A glutamine sat in the middle of the site, a neutral amide on a largely helical surface where glutamates and arginines surrounded a few leucine and methionine side chains. It belonged to a GTP-binding protein from Alphaproteobacteria, possibly one domain of a longer chain, and the binder was a nanobody.

Target sequence: MTHTHNELADQLPDFADRIHELKQSDRHFARLADEYHELNRQVHRMETNIEPTADEEIEKAKKQRLKLLDEIQSMLSASPAS

Starting nanobody: QVQLQESGGGLVQPGGSLRLSCAASGFPFSRSSFYWVRQAPEKGLEWVSTILSHRGQPYYKDSVKGRFTVSRDNAKNTLYLQMNSLKPEDAAQYYCARDDDYDDDGLYRGQGTQVTVSS

This is the structural model for those sequences.
């Protein structure tokens, strides 16, 4: 189903089960995870549809994706499920 | 059945404005990301703008940034492209599009609406 390479479970493999659990129990986390997936898909399309003048938009999207990934990782590291 | 229908194209002079509309049906509009793309004669398909479902976040081709505004009305299942300060190089057939559920790299688009910019 997924056609992108930078999914959350791919980026944070040690947290794969915890990601699934937290998506079910925390609506804020679920919203961030959904936003990450949508943005990751957009970055992939920008990179696969050649656009000579779109470099700044791609970098803007990549920076936002990284910010989401950092926030998600911080929530996972702070999770009490040790 | 998925349907996208563009409208609002026409003839304008350079510096003029048009608002394109895209009526959508047959799928969950509010959960979909949308694209505006365009094609001039004898040229390939060119990406113009994207609007995401989450927060309605827009992205623009550099040459249209500041002149074009993409927006969506989820209550009306309608996508818009406001085009200001139009230039001759903006003349093209404009399409609204969404991701093709069947082909990961494909786009599902409407029949398009023609924008002509000339004196």
């Amino acid at each position: 189903m997924t056609h992108t390479h930078n999914e959350l479970a791919d980026q944070l493999p040690d947290f794969a089960d915890r990601i699934h659990e937290l998506k079910q129990s925390d609506r804020h986390f679920a919203r961030l995870a959904d936003e990450y997936h949508e943005l990751n898909r957009q970055v992939h399309r920008m990179e696969t549809n050649i656009e000579p003048t779109a470099d700044e938009e791609i970098e803007k999207a990549k920076k936002q994706r990284l910010k989401l990934l950092d926030e998600i990782q911080s929530m996972l590291s702070a999770s009490p499920a040790s | 059945q998925v349907q996208l229908q563009e409208s609002g194209g026409g003839l304008v002079q350079p510096g003029g404005s048009l608002r394109l509309s895209c009526a959508a049906s047959g799928f969950p509009f509010s959960r979909s990301s949308f694209y505006w793309v365009r094609q001039a004669p004898e040229k390939g398909l060119e990406w113009v703008s994207t609007i995401l479902s989450h927060r309605g976040q827009p992205y623009y081709k550099d040459s249209v940034k500041g002149r074009f505004t993409v927006s969506r009305d989820n209550a009306k299942n309608t996508l818009y492209l406001q085009m200001n300060s139009l230039k001759p190089e903006d003349a093209a057939q404009y399409y609204c599009a969404r991701d093709d559920d069947y082909d990961d790299d494909g786009l599902y688009r409407g029949q398009g609406t023609q924008v002509t910019v000339s004196s």

Every structure and outcome here was computed, and none was checked by experiment. Residues were numbered sequentially along each chain, without an antibody numbering scheme. Each variant was made from, and compared with, the best design so far, called the reference.

The first variant combined Ser33Asp in CDR1 with Leu52Trp in CDR2, and its predicted affinity was far lower. Ser33 had hydrogen-bonded to target Glu38, while Leu52 had rested against that glutamate and the central glutamine, Gln42. No reliable pose emerged. An acid beside Glu38 could have been repelled, or the indole could have been too bulky.

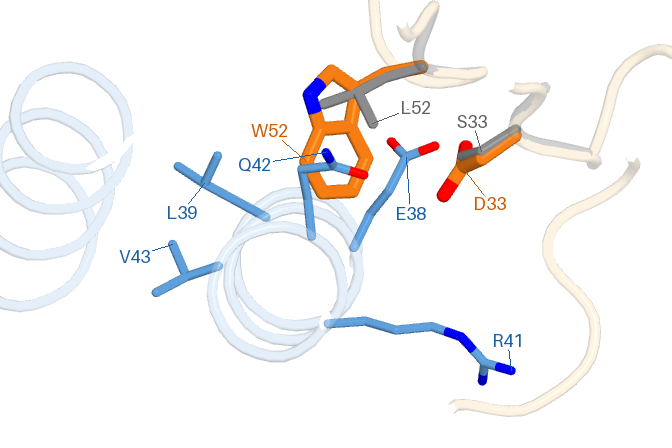
Ser33Asp and Leu52Trp laid onto the earlier pose near target Glu38 and Gln42, with old side chains gray, new ones orange and target residues blue. These views use one predicted model apiece and draw its polar contacts as dashes; the discussion ignores those that don't recur across predictions.

Ser32Tyr, in CDR1, ranked lower. The serine had made no lasting contact with the target, yet the tyrosine variant could not be placed with confidence. The contacts offered no explanation.

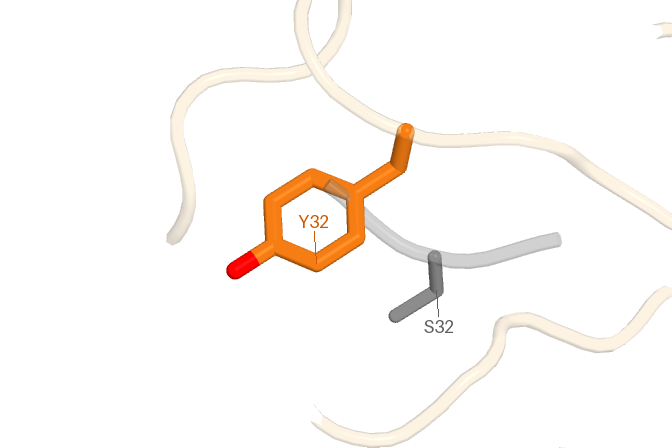
Ser32Tyr, with no target residue close enough to be drawn.

With Arg55Tyr in CDR2 and Asp99Gln in CDR3, predicted binding was much weaker. Arg55 had formed a salt bridge with target Glu35, and Asp99 had paired with target Arg41 and Arg45. Both edits removed a complementary charge, which may be why the pose became uncertain.

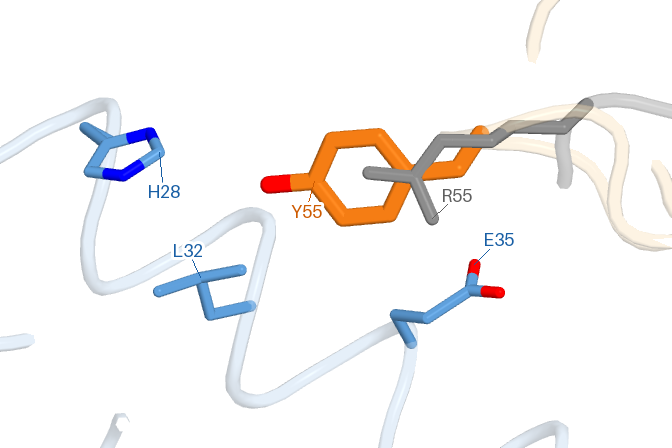
Arg55Tyr beside target His28, Leu32 and Glu35.

Tyr59Leu in CDR2, together with Leu107Phe in CDR3, ranked far lower and gave no dependable pose. Tyr59 had lain against target Lys60 and Ala61, whereas Leu107 had lacked a steady partner. Loss of the tyrosine ring was thus the likelier cause.

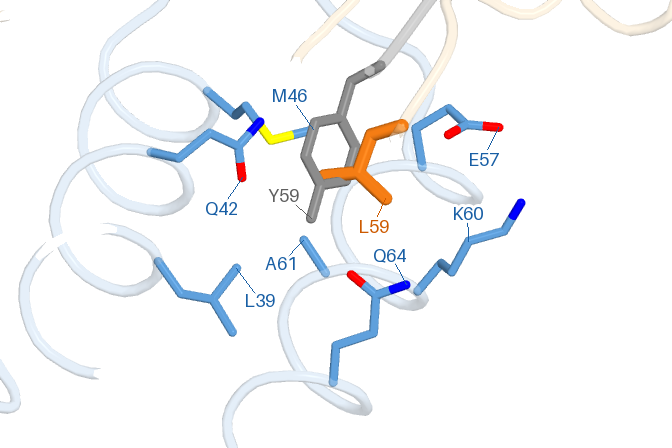
Tyr59Leu among target Gln42, Met46, Lys60 and Ala61.

His54Gly, in CDR2, lowered predicted affinity sharply. The histidine had leaned on target Glu35 and hydrogen-bonded to it, with a backbone hydrogen bond to target Glu38 as well. Glycine removed the side chain and probably loosened the loop, and no clear binding mode remained.

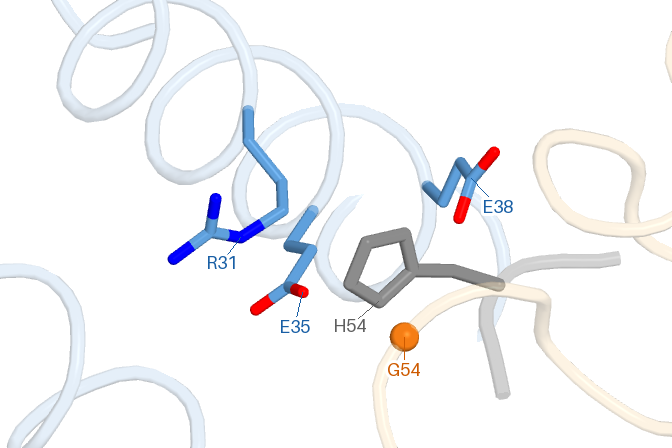
His54Gly near target Arg31, Glu35 and Glu38.

Pairing Tyr59Leu with Asp104Ser in CDR3 made predicted binding far weaker, with the pose unresolved. Asp104 had only grazed target Met1. Suspicion again fell on the loss of the ring against target Lys60 and Ala61, although the leucine was never tested alone.

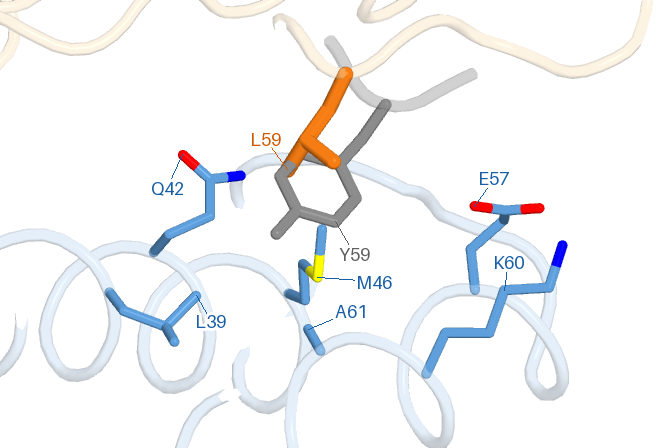
Tyr59Leu facing target Met46, Glu57, Lys60 and Ala61.

A variant carrying Thr50Leu in CDR2 and Gly106Gln in CDR3 ranked far below the reference and had no convincing pose. Thr50 had touched target Gln42 and hydrogen-bonded to it, a bond that a leucine side chain cannot make. Gly106 had made no steady contact, but replacing it might have altered the loop's shape.

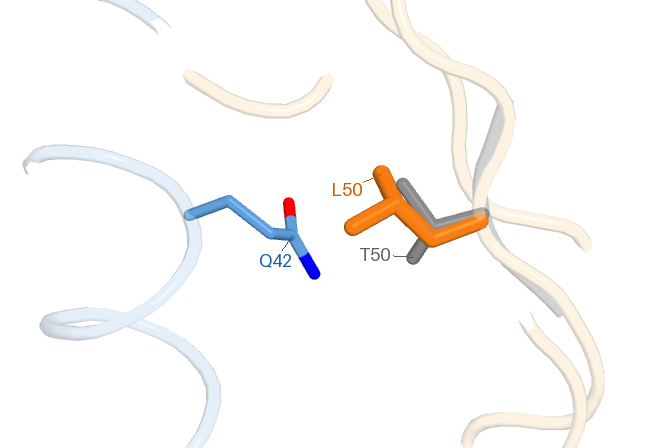
Thr50Leu laid onto the earlier pose beside target Gln42.

Ser33Pro in CDR1 and Gln57Phe in CDR2 gave a far higher predicted affinity. Pro33 sat against target Glu38 in place of the serine's hydrogen bond, and Phe57 lay on target Gln64, where the old glutamine had found no regular partner. Nearby, His54 gained a hydrogen bond to target Asp34 and lost its backbone bond to Glu38, while Arg55 gained a backbone bond to target Glu35 and a salt bridge with Glu71. Proline may have stiffened CDR1 and the ring may have buried more surface, but their shares could not be separated. This variant replaced the starting design as the reference.

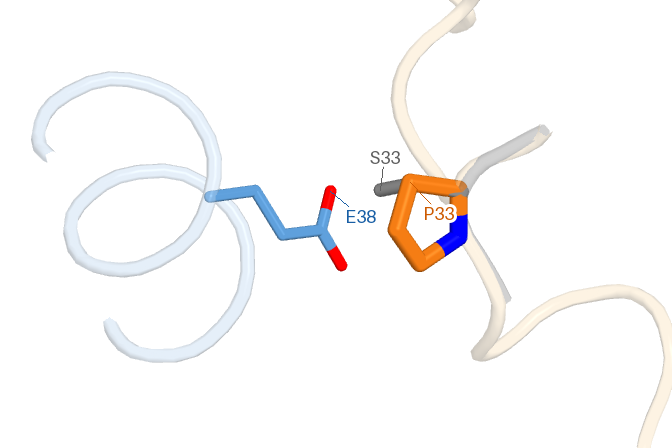
Ser33Pro beside target Glu38, with the old binder laid onto the new pose.

Pro58Gln, in CDR2, strengthened predicted binding. Both residues made the same backbone hydrogen bond to target Lys60, so the differences lay elsewhere. Framework Trp47 reached target Pro52, and His54 left target Arg31 and Asp34 to recover its bonds to Glu35 and Glu38, while Arg55 lost its backbone bond to target Glu35. Releasing the proline's constraint perhaps let the loop settle better. The edit was carried forward with Pro33 and Phe57.

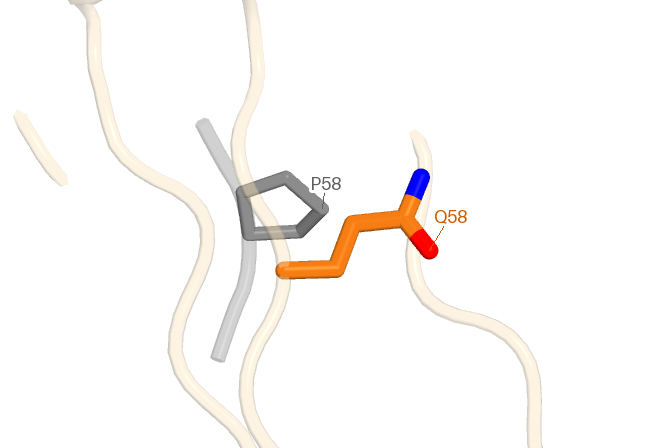
Pro58Gln, with no target residue near enough to be drawn.

Arg31Lys, in CDR1, ranked lower. The binder's arginine had lain against the target's own Arg31 despite their like charges, and lysine held no such contact. Flat guanidinium groups can stack, which might explain the preference. Phe57 gained contact with target Leu39, but Pro33, His54 and Asp104 lost contacts with target Glu38, Leu68 and Arg41, respectively.

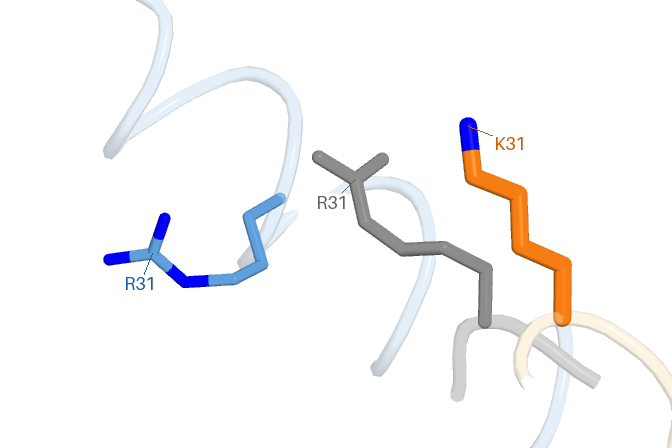
Arg31Lys on the binder, opposite the target's Arg31.

Gln58Thr in CDR2 plus Asp105Tyr in CDR3 lowered predicted affinity. Thr58 preserved the backbone bond to target Lys60, and Tyr105 hydrogen-bonded to target Arg45 and Glu51, where the aspartate had merely brushed Arg41 and Arg45. However, His54 lost its hydrogen bond to target Glu35 and its contact with Leu68, so the new bonds may have come at CDR2's expense.

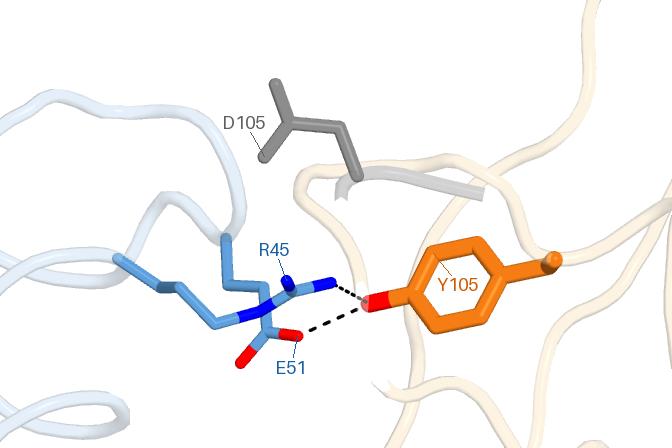
Asp105Tyr near target Arg45 and Glu51, with the old binder laid onto the new pose.

Thr50Asp left predicted binding much weaker. The threonine had hydrogen-bonded to target Gln42 and Glu51. Aspartate instead formed salt bridges with target Arg41 and Arg45, in a different pose. The charge apparently drew the binder toward the arginines and away from a better overall fit.

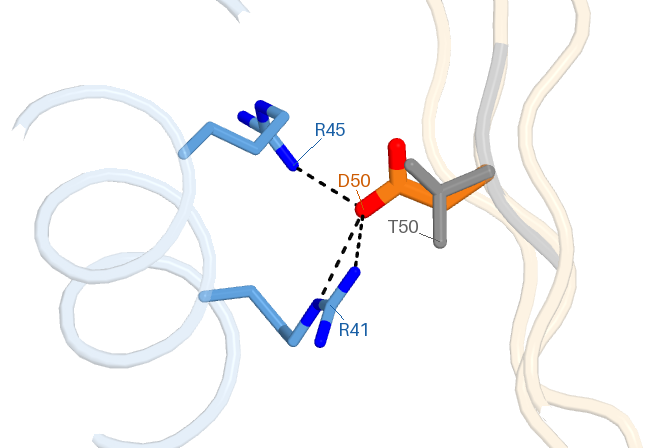
Thr50Asp with target Arg41 and Arg45, the old binder laid onto the new pose.

Leu52Trp with Tyr59Phe ranked far lower, and no trustworthy pose was found. In the reference, Leu52 fitted against target Glu38, Leu39 and Gln42. Tyr59 lay among target Gln42, Met46, Glu57, Lys60 and Ala61 and hydrogen-bonded to Gln64. Crowding by the indole, loss of the hydroxyl, or both could have been responsible.

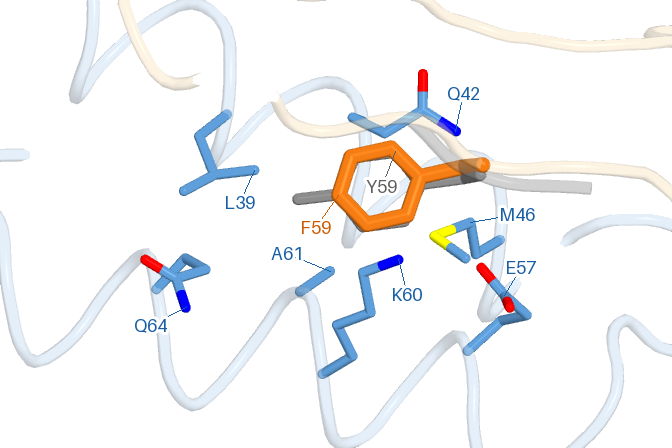
Tyr59Phe among target Gln42, Met46, Lys60 and Gln64.

Tyr59Ser alone brought predicted affinity far down and left the pose undefined. Serine kept a hydroxyl but was presumably too short to reach target Gln64 or fill the space between Met46 and Lys60.

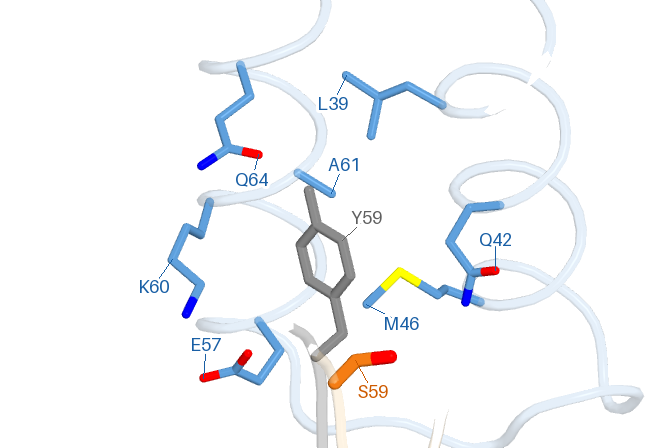
Tyr59Ser facing target Met46, Lys60, Ala61 and Gln64.

When Leu52Phe accompanied Phe57Ser, predicted binding was far weaker and the binder had no settled placement. One edit enlarged the side chain against target Glu38, Leu39 and Gln42, and the other removed the ring from target Gln64. Either could have spoiled the fit.

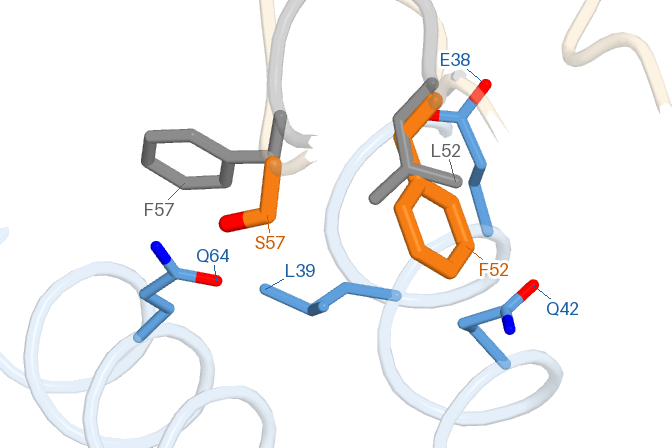
Leu52Phe and Phe57Ser laid onto the earlier pose near target Glu38, Leu39, Gln42 and Gln64.

Phe57Gln and Tyr59Gln together ranked far lower, without a credible pose. Both rings had engaged target Gln64, and flexible amides were probably poor substitutes for their broad, rigid faces.

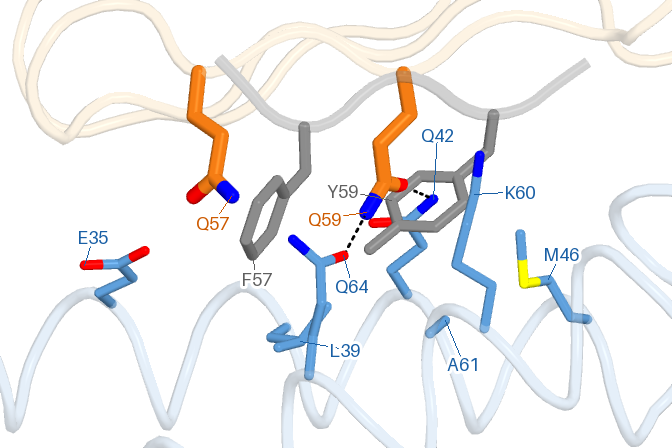
Phe57Gln and Tyr59Gln near target Leu39, Gln42, Met46 and Gln64.

His54Gly, made on the current reference, left predicted affinity about the same and was not kept. Glycine only skimmed target Glu35, giving up the histidine's bonds to Glu35 and Glu38 and its contact with Leu68. Trp47 also lost target Pro52, and Thr50 its bond to target Glu51. In return, Arg55 formed a salt bridge with target Glu35, and Phe57 and Tyr59 both reached target Leu39. These gains may have cushioned an edit that had been very costly in the starting design.

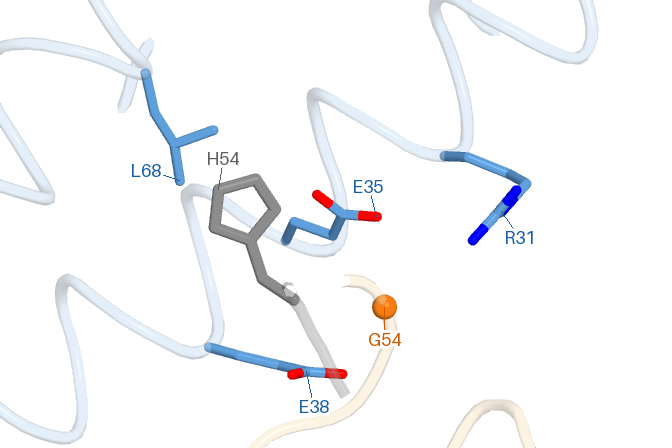
His54Gly near target Arg31, Glu35, Glu38 and Leu68.

Tyr59Arg weakened predicted binding greatly. Arginine kept contact with target Met46, formed salt bridges with Glu51 and Glu57 and hydrogen-bonded to Thr53, but the pose shifted. Among other changes, Thr50 no longer rested on target Gln42, Trp47 left target Thr53, and Tyr35 traded its bond to target Arg41 for contact with Arg45. The new charge pairs seemingly could not replace the ring's fit.

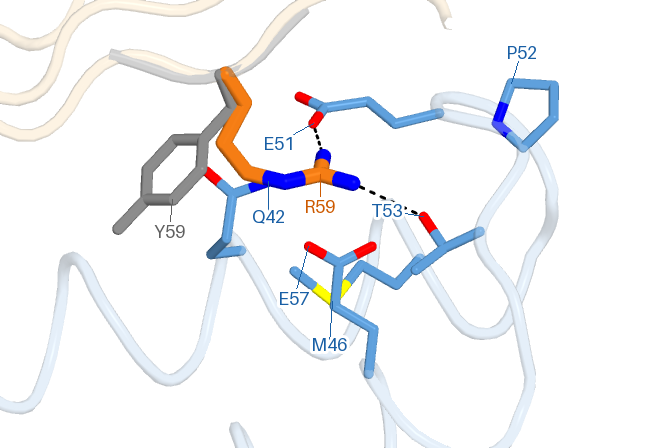
Tyr59Arg near target Met46, Glu51, Thr53 and Glu57, with the old binder laid onto the new pose.

Tyr59Ile combined with Leu107Phe ranked far lower. Of the tyrosine's partners, isoleucine retained only target Met46, and neighbouring Gln58 and Tyr60 lost their backbone bonds to target Lys60 and Glu57. Phe107 pressed against target Arg45, Ile50 and Glu51, where leucine had scarcely reached Arg45, and Asp104 and Asp105 gained contacts too. A larger CDR3 footprint apparently did not offset the losses around position 59.

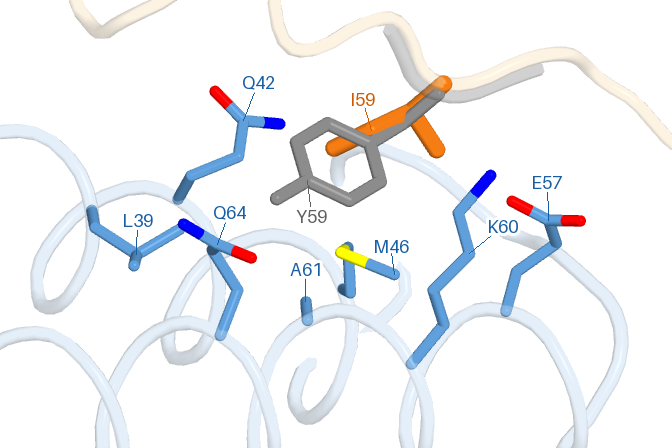
Tyr59Ile among target Gln42, Met46, Glu57 and Lys60.

The best design overall carried Ser33Pro, Gln57Phe and Pro58Gln. Its predicted affinity was far higher than that of the start, although confidence in its modelled interface was only moderate.

Final nanobody: QVQLQESGGGLVQPGGSLRLSCAASGFPFSRSPFYWVRQAPEKGLEWVSTILSHRGFQYYKDSVKGRFTVSRDNAKNTLYLQMNSLKPEDAAQYYCARDDDYDDDGLYRGQGTQVTVSS

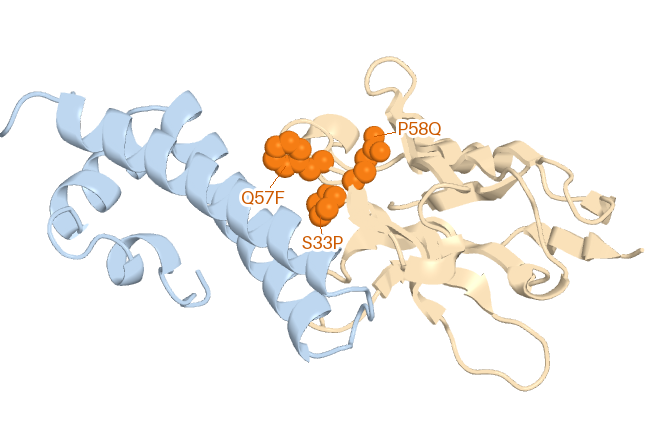
The whole final complex, with the target pale blue, the binder pale orange and the side chains that differ from the start as orange spheres.

The predictions favored an interface carried by CDR2, above all by a tyrosine at position 59 lying among target Gln42, Met46 and Lys60 and bonding to Gln64. Every variant that replaced it ranked far lower. They also favored a small, neutral hydrogen-bonding residue at 50, glutamine over proline at 58, and arginine over lysine at 31. On the evidence of paired edits only, they preferred proline at 33, leucine at 52, an aromatic ring at 57, and charges at 55 and 99 opposite to those of the nearby target residues. His54 mattered greatly in the starting design and little in the improved one. The changes to avoid were loss of the Tyr59 ring, an acid at 50, tyrosine at 32 and, probably, large aromatics at 52. New salt bridges or CDR3 contacts brought no predicted benefit when the existing CDR2 contacts gave way.